# Side-chain swaps in a minibinder against a polymerase nucleotidyl transferase domain-containing protein

The target was a polymerase nucleotidyl transferase domain-containing protein from Pseudomonadota.

Target sequence: MRRAETSSRLKAHADALRQAGVASLFVFGSTARDEATAASDVDIFFDPSPARFNLFDVMAVREKIEEFLGCRADVMTRKSIHPHLRDRIEAEAVQIF

Starting binder sequence: HEELTIEELKEEILELAEKLRERGYGVEIVEEEDGIRGYFNKPNRPKYPKGKAPLFAYYSDDENDPEAREDYYNVYDFFKDLLQ

Structure prediction before any mutation:
Amino acid sequence: MRRAETSSRLKAHADALRQAGVASLFVFGSTARDEATAASDVDIFFDPSPARFNLFDVMAVREKIEEFLGCRADVMTRKSIHPHLRDRIEAEAVQIF
Amino acid sequence: HEELTIEELKEEILELAEKLRERGYGVEIVEEEDGIRGYFNKPNRPKYPKGKAPLFAYYSDDENDPEAREDYYNVYDFFKDLLQ
């Protein structure tokens, strides 16, 4: 999916994602570089708003994002990004909201 | 939950992941030198090359980090609930 289309769809559903506990949402990887193909997964990390945010909550966010995009998404929290990759991922990331 | 060490939690998580895989979940826990990575997919979802859909990229096994044990409990509780 093109970066602009991904951004547009996610912004259109920002209120629903905020209600699911997403304080800020970022796209990274091939989609953020606008190099994604139709077969590419969309790479996403986010900051949760509640102090308590478990893996049930992360799965719920992933399911909503996949519903809104109509394709597979790899979704994780910023805190769970591998520390060896964090600087690279954050440097290429595009903030959606 | 306060009784288990991170190493004990990791052992439990690996056993639960195997049970989840037997039920068709695309679950993989990859042990690293200082932590784990977790992949998870529901049984009726298209699988990433071997059922991989990242749920978290890294949880540390540092017993001195108060968040580390809570992260492992979050995985343990999530897997246990799915098996119930």

All structures and effects on binding described here came from computational prediction rather than laboratory measurement.

## Round 1: R37L/E67Q/F78N

In binder helix 2, E67 formed a salt bridge with target K79, and F78 lay against target L55, F56 and M59. Binder R37 grazed target H82. The variant showed poorer predicted binding than the starting parent sequence. It could not be placed reliably, plausibly because a charge pair and a hydrophobic contact were removed together.

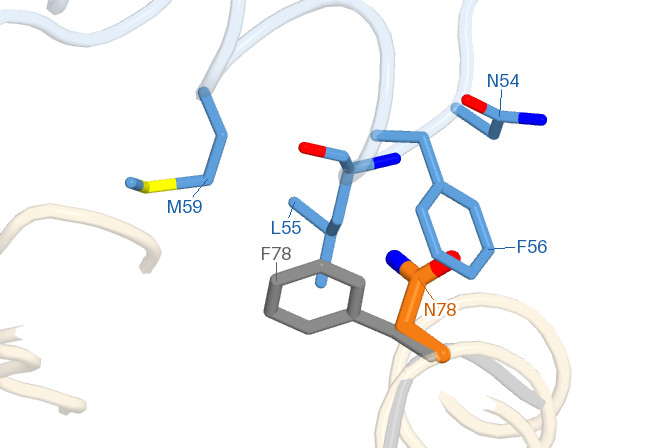
F78N beside target N54, L55, F56 and M59, with the old side chain gray, the new one orange and target residues blue. Throughout, dashed lines are the polar contacts of just the one model drawn; the text goes by what most predictions agree on, which may be fewer bonds.

## Round 2: A53N/L55I/F56Q/F78Y

Binder L55, in strand 3, contacted target L55, V58 and M59, sharing a patch with binder F78. The binder's A53 backbone hydrogen-bonded to target R62, and its F56 brushed target S80. Predicted affinity fell sharply relative to the parent sequence. No dependable pose emerged; altered shape and added polarity may have spoiled the hydrophobic fit.

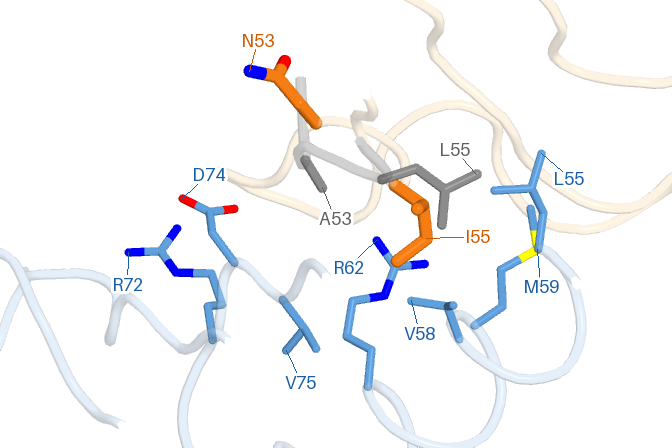
L55I and A53N with target L55, V58, M59, R62, R72, D74 and V75.

## Round 3: F40Q/A53R

Binder F40, in strand 2, rested on target M59 and, like binder A53, hydrogen-bonded to target R62 through its backbone. Incorporating F40Q/A53R was predicted to reduce affinity greatly. The pose became uncertain, perhaps through loss of the ring or repulsion between arginines.

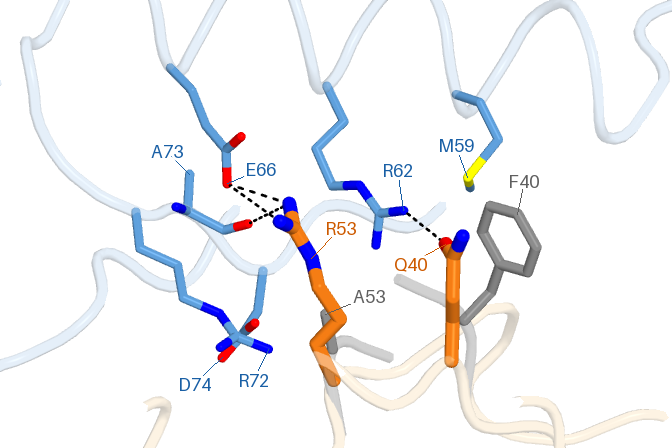
A53R and F40Q with target M59, R62, E66, R72, A73 and D74.

## Round 4: P46Y/L55M/Y59S

Binder L55 occupied the hydrophobic patch, while loop residue P46 skimmed target R72 and binder Y59 skimmed target L55 and S80. The variant showed much poorer modelled binding. Without a reliable pose, no single swap could be blamed.

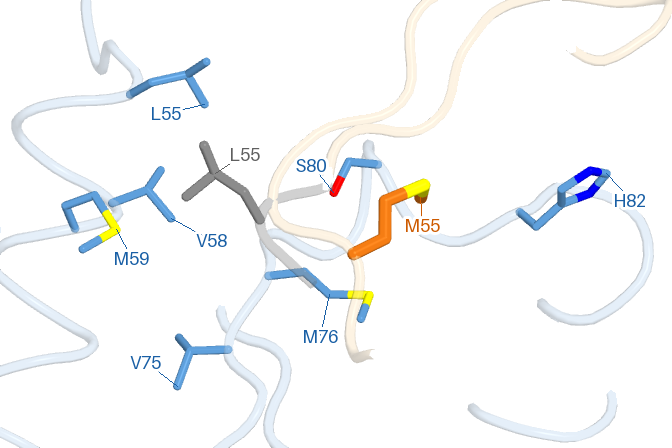
L55M with target L55, V58, M59, V75, M76, S80 and H82.

## Round 5: L4M/Y48E/N74Q/D81V

Binder loop residue Y48 lay against target D41 and R72. In helix 2, binder N74 grazed target N54 and L55, and binder D81 met target F56. Binder L4 had no steady contact. Predicted affinity rose, and this variant became the parent sequence. Binder V81 kept the contact with target F56, Q74 touched only lightly, and M4 and E48 had no steady partners. Valine probably suited the aromatic ring better than a carboxylate, although its effect was not isolated.

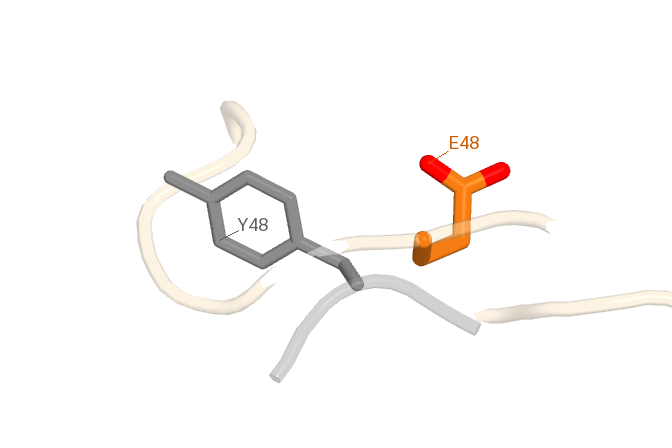
Y48E, with no target residue close enough to be drawn.

## Round 6: K42R/A53I/A57T/F78E

Binder K42 paired with target E63, the binder's A53 and A57 backbones hydrogen-bonded to target R62 and S80, respectively, and binder F78 covered the hydrophobic patch. Incorporating these swaps greatly reduced computed affinity. Arginine preserved the salt bridge, but both backbone bonds disappeared. Binder E78 hydrogen-bonded to the target L55 backbone, yet its charge was probably costly among nonpolar side chains.

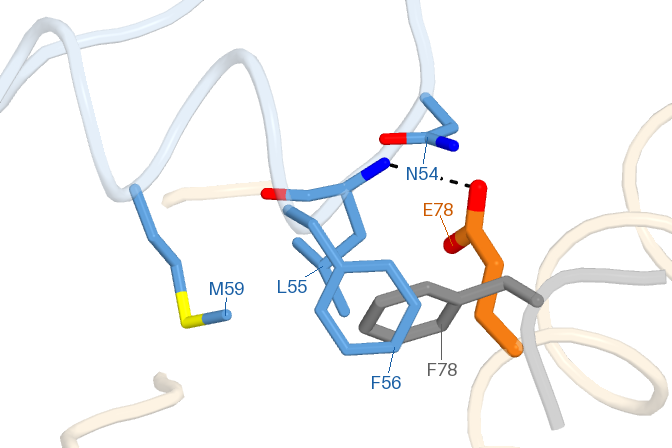
F78E with target N54, L55, F56 and M59.

## Round 7: K52A/L55Y/V81S

Binder K52 brushed target R72 and D74, binder L55 contacted target L55 and M59, and binder V81 touched target F56. The variant showed far poorer predicted binding. Its placement was unresolved; the new hydroxyl groups may have suited these greasy surfaces poorly.

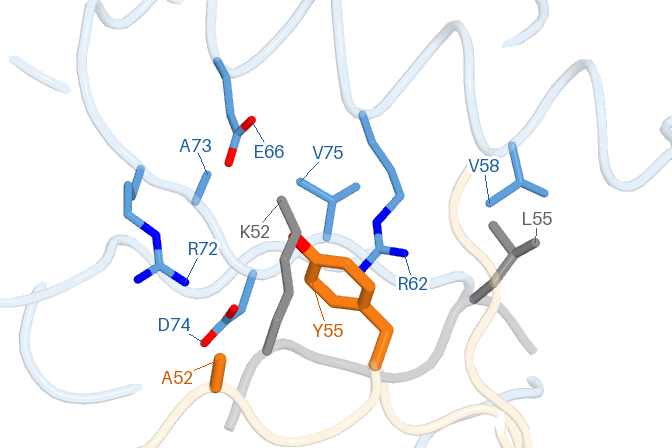
L55Y and K52A with target V58, R62, E66, R72, A73, D74 and V75.

## Round 8: K47T/F78W

Binder K47 had no steady partner, whereas F78 spanned target L55, F56 and M59. Predicted affinity fell steeply relative to the parent sequence. Binder T47 remained unengaged, and W78 lost target M59, suggesting that the larger ring fitted less well.

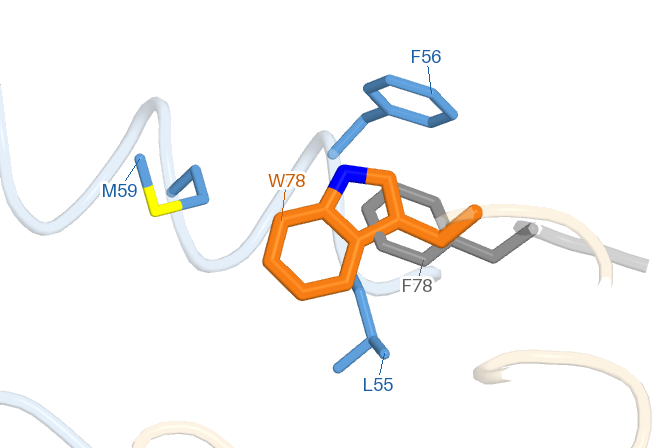
F78W with target L55, F56 and M59.

## Round 9: D34K/Q74M

Binder loop residue D34 made no steady contact, and Q74 only grazed target F53, N54 and L55. Incorporating D34K/Q74M boosted predicted affinity, and both swaps were carried forward. Binder M74 settled against target N54 and L55 while binder K34 stayed free, making added nonpolar packing the likelier explanation.

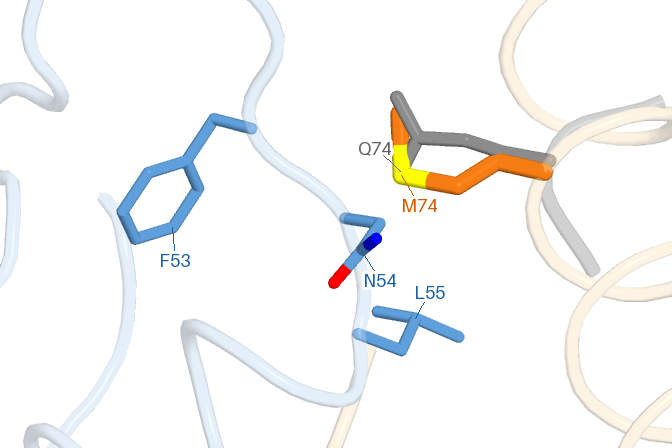
Q74M with target F53, N54 and L55.

## Round 10: F40I/K42W/K52M/A57S

Binder F40 and K42 touched target M59, binder K42 and K52 paired with target E63 and E66, respectively, and binder A57 hydrogen-bonded to target S80. The variant showed much weaker predicted binding. Packing against target M59 persisted, but both salt bridges and the hydrogen bond vanished, which probably contributed.

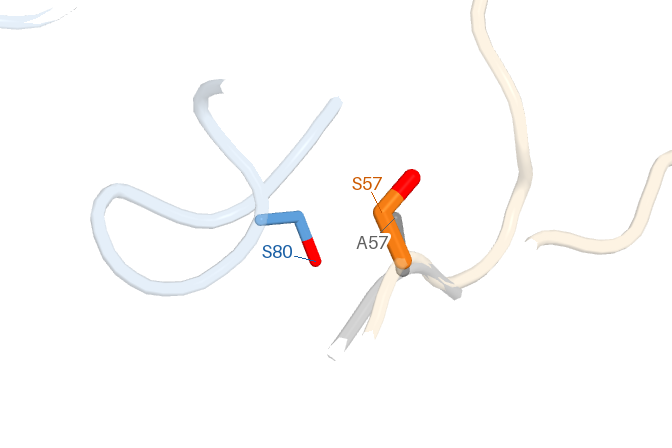
A57S with target S80.

## Round 11: E2R/P46A/L55F

Binder L55 contacted target V58 and M59; binder E2 and P46 had no steady partners. Modelled affinity rose, giving a new parent sequence. Of the new residues, only F55 engaged, reaching target L55, V58, M59 and R62. Its broader ring, with a restored salt bridge between binder R45 and target E66, may have outweighed contacts lost nearby.

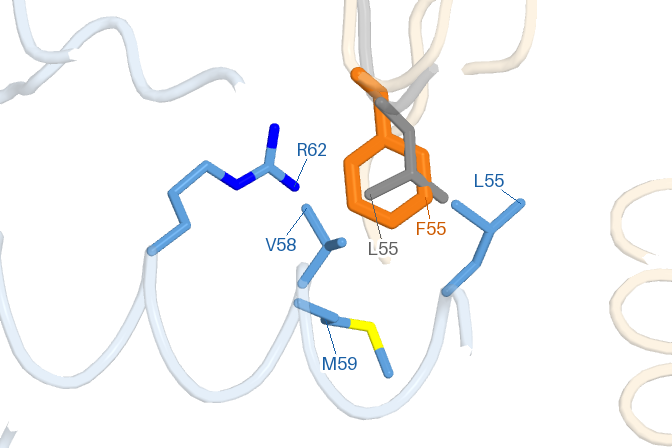
L55F with target L55, V58, M59 and R62.

## Round 12: E48Q/F78V

Binder E48 now formed a salt bridge with target R72, and binder F78 lay against target L55 and F56. Incorporating E48Q/F78V was predicted to reduce affinity substantially. Glutamine lost the bridge, and valine kept both partners but presumably covered them less fully.

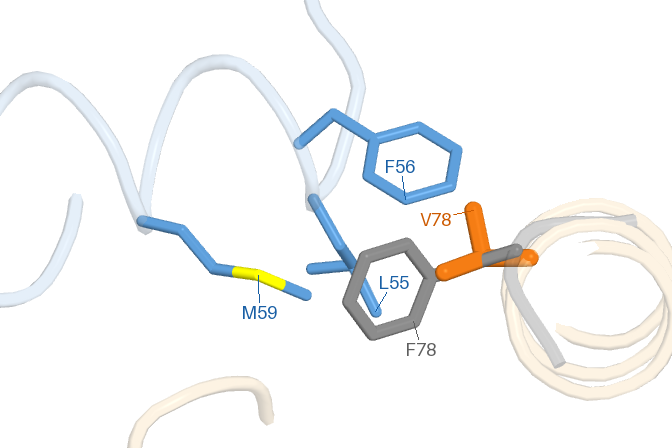
F78V with target L55, F56 and M59.

## Round 13: P49A/K52E/F56Q/M74L

The binder's P49 and K52 backbones hydrogen-bonded to target R72 and D74, respectively, while binder F56 and M74 touched target L55. The variant showed far poorer computed binding. The pose shifted and all those contacts were lost, although binder L74 still met target N54. The rearrangement obscured individual effects.

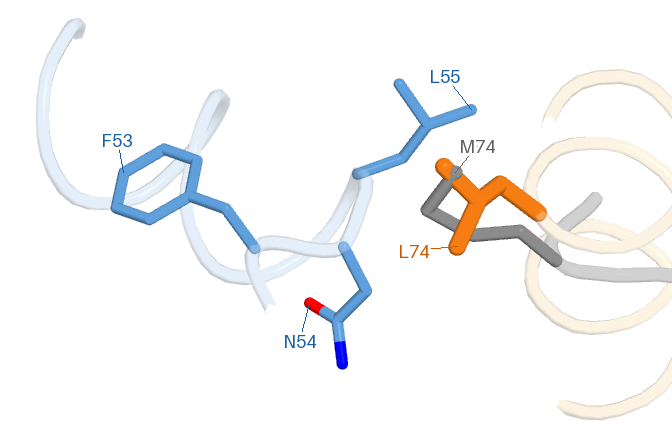
M74L with target F53, N54 and L55.

## Round 14: K42N/A57V

Binder K42 engaged target M59 and E63, and the binder's A57 backbone hydrogen-bonded to target S80. Predicted affinity dropped far below that of the parent sequence. Asparagine made no steady contact and valine merely grazed target S80, suggesting a need for length and charge at binder position 42 and little bulk at 57.

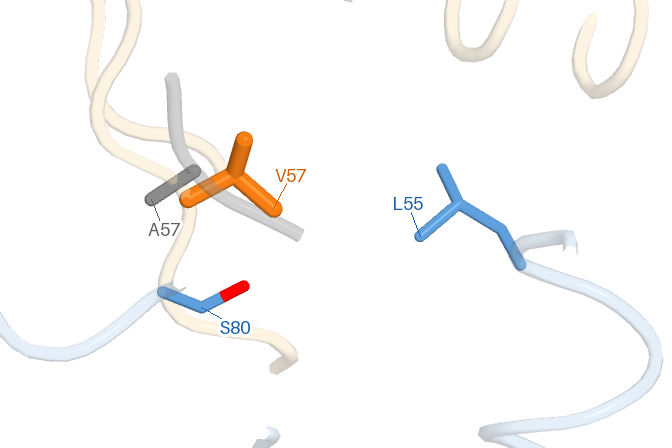
A57V with target L55 and S80.

## Round 15: E48M/F78V

Binder E48 paired with target R72, and binder F78 rested on target L55 and F56. Incorporating E48M/F78V greatly reduced predicted affinity. Valine still touched the patch, but the salt bridge disappeared and binder M74 lost target L55. As in round 12, losing the charge could not be separated from losing the ring.

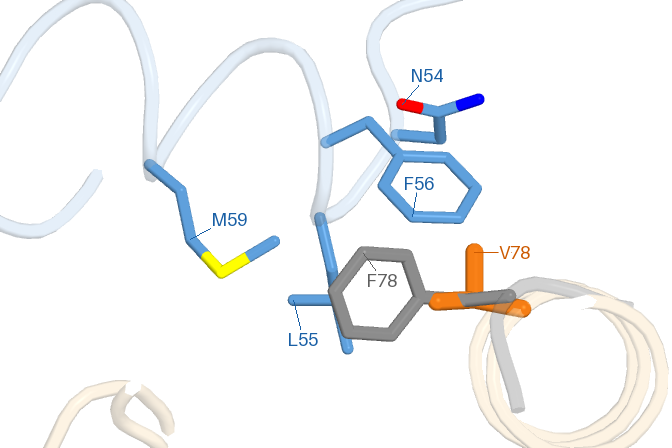
F78V with target N54, L55, F56 and M59.

## Round 16: E11K/V75S

Binder E11, in helix 1, had no steady contact, and V75, in helix 2, skimmed target L55. The variant showed better predicted binding and became the parent sequence. Elsewhere, binder E32 gained a hydrogen bond to target H82, and binder A53 met target V75. The swapped residues' own contacts were unchanged and did not explain the gain.

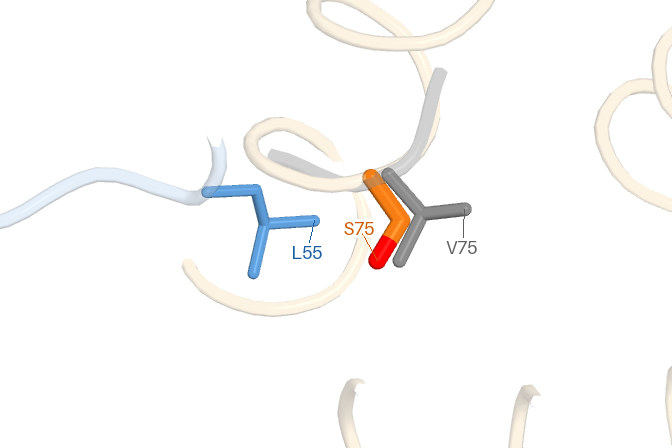
V75S with target L55.

## Round 17: R45K/V81I

Binder R45 paired with target E66 while lying near the like-charged target R72; binder V81 touched target F56. Predicted affinity stayed about level, and the parent sequence was retained. Isoleucine kept the contact, while lysine only brushed target E66. Reduced repulsion may have offset the lost bridge.

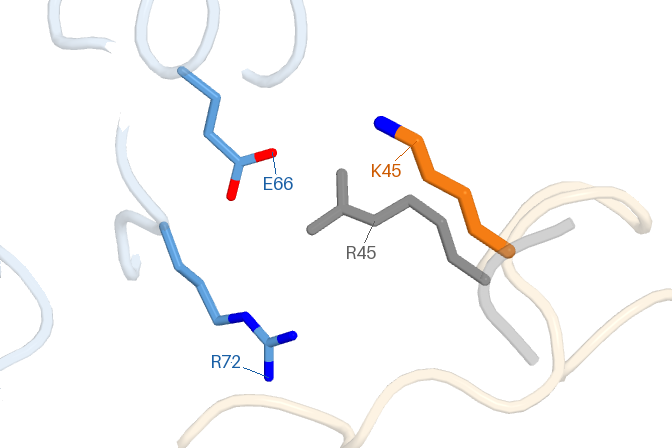
R45K with target E66 and R72.

## Round 18: R45Y/Y59T/E67D

Binder R45 and E67 paired with target E66 and K79, respectively. Binder Y59 lay along target S80 to P83, hydrogen-bonding to that stretch's backbone. Incorporating these swaps sharply reduced expected affinity. No trustworthy pose remained, possibly because charge pairing and aromatic packing were disturbed together.

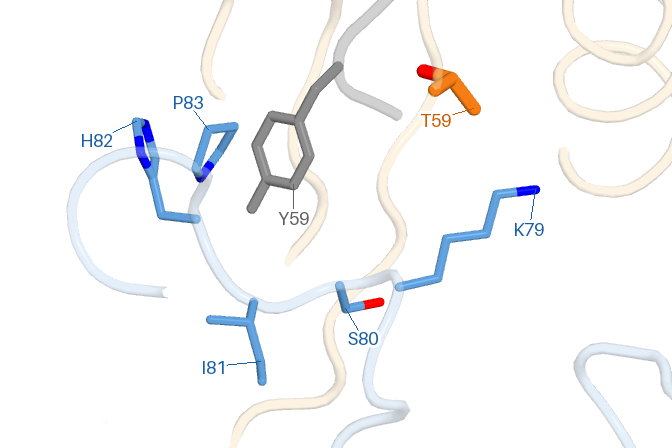
Y59T with target K79, S80, I81, H82 and P83.

## L4M/Y48E/N74M/D81V/D34K/E2R/P46A/L55F/E11K/V75S

The best design, from round 16, had a confidently modelled interface and far better predicted binding than the starting binder.

Final binder sequence: HREMTIEELKKEILELAEKLRERGYGVEIVEEEKGIRGYFNKPNRAKEPKGKAPFFAYYSDDENDPEAREDYYMSYDFFKVLLQ

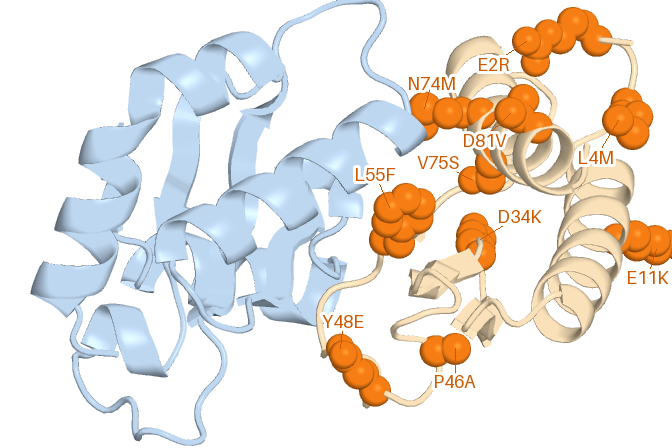
The final complex, with the target pale blue, the binder pale orange and side chains differing from the start as orange spheres.

Because swaps always came in groups, preferences at single positions remained inferences. The predictions favored nonpolar coverage of target L55, F56, V58 and M59, using phenylalanine at binder positions 40, 55 and 78, methionine at 74, and valine or isoleucine at 81.

Around this core, they favored complementary charges, with binder K42 facing target E63, binder E48 facing target R72, and binder E67 and D71 facing target K79. Binder position 45, near target E66, tolerated arginine or lysine. Alanine at binder positions 53 and 57 appeared to allow close backbone approach, and binder Y59 covered target S80 to P83.

Predicted binding suffered in variants that enlarged those alanines, removed the charge at binder position 42 or 48, replaced binder F78 even with another aromatic residue, or put polar side chains at binder positions 40, 55, 56 or 81.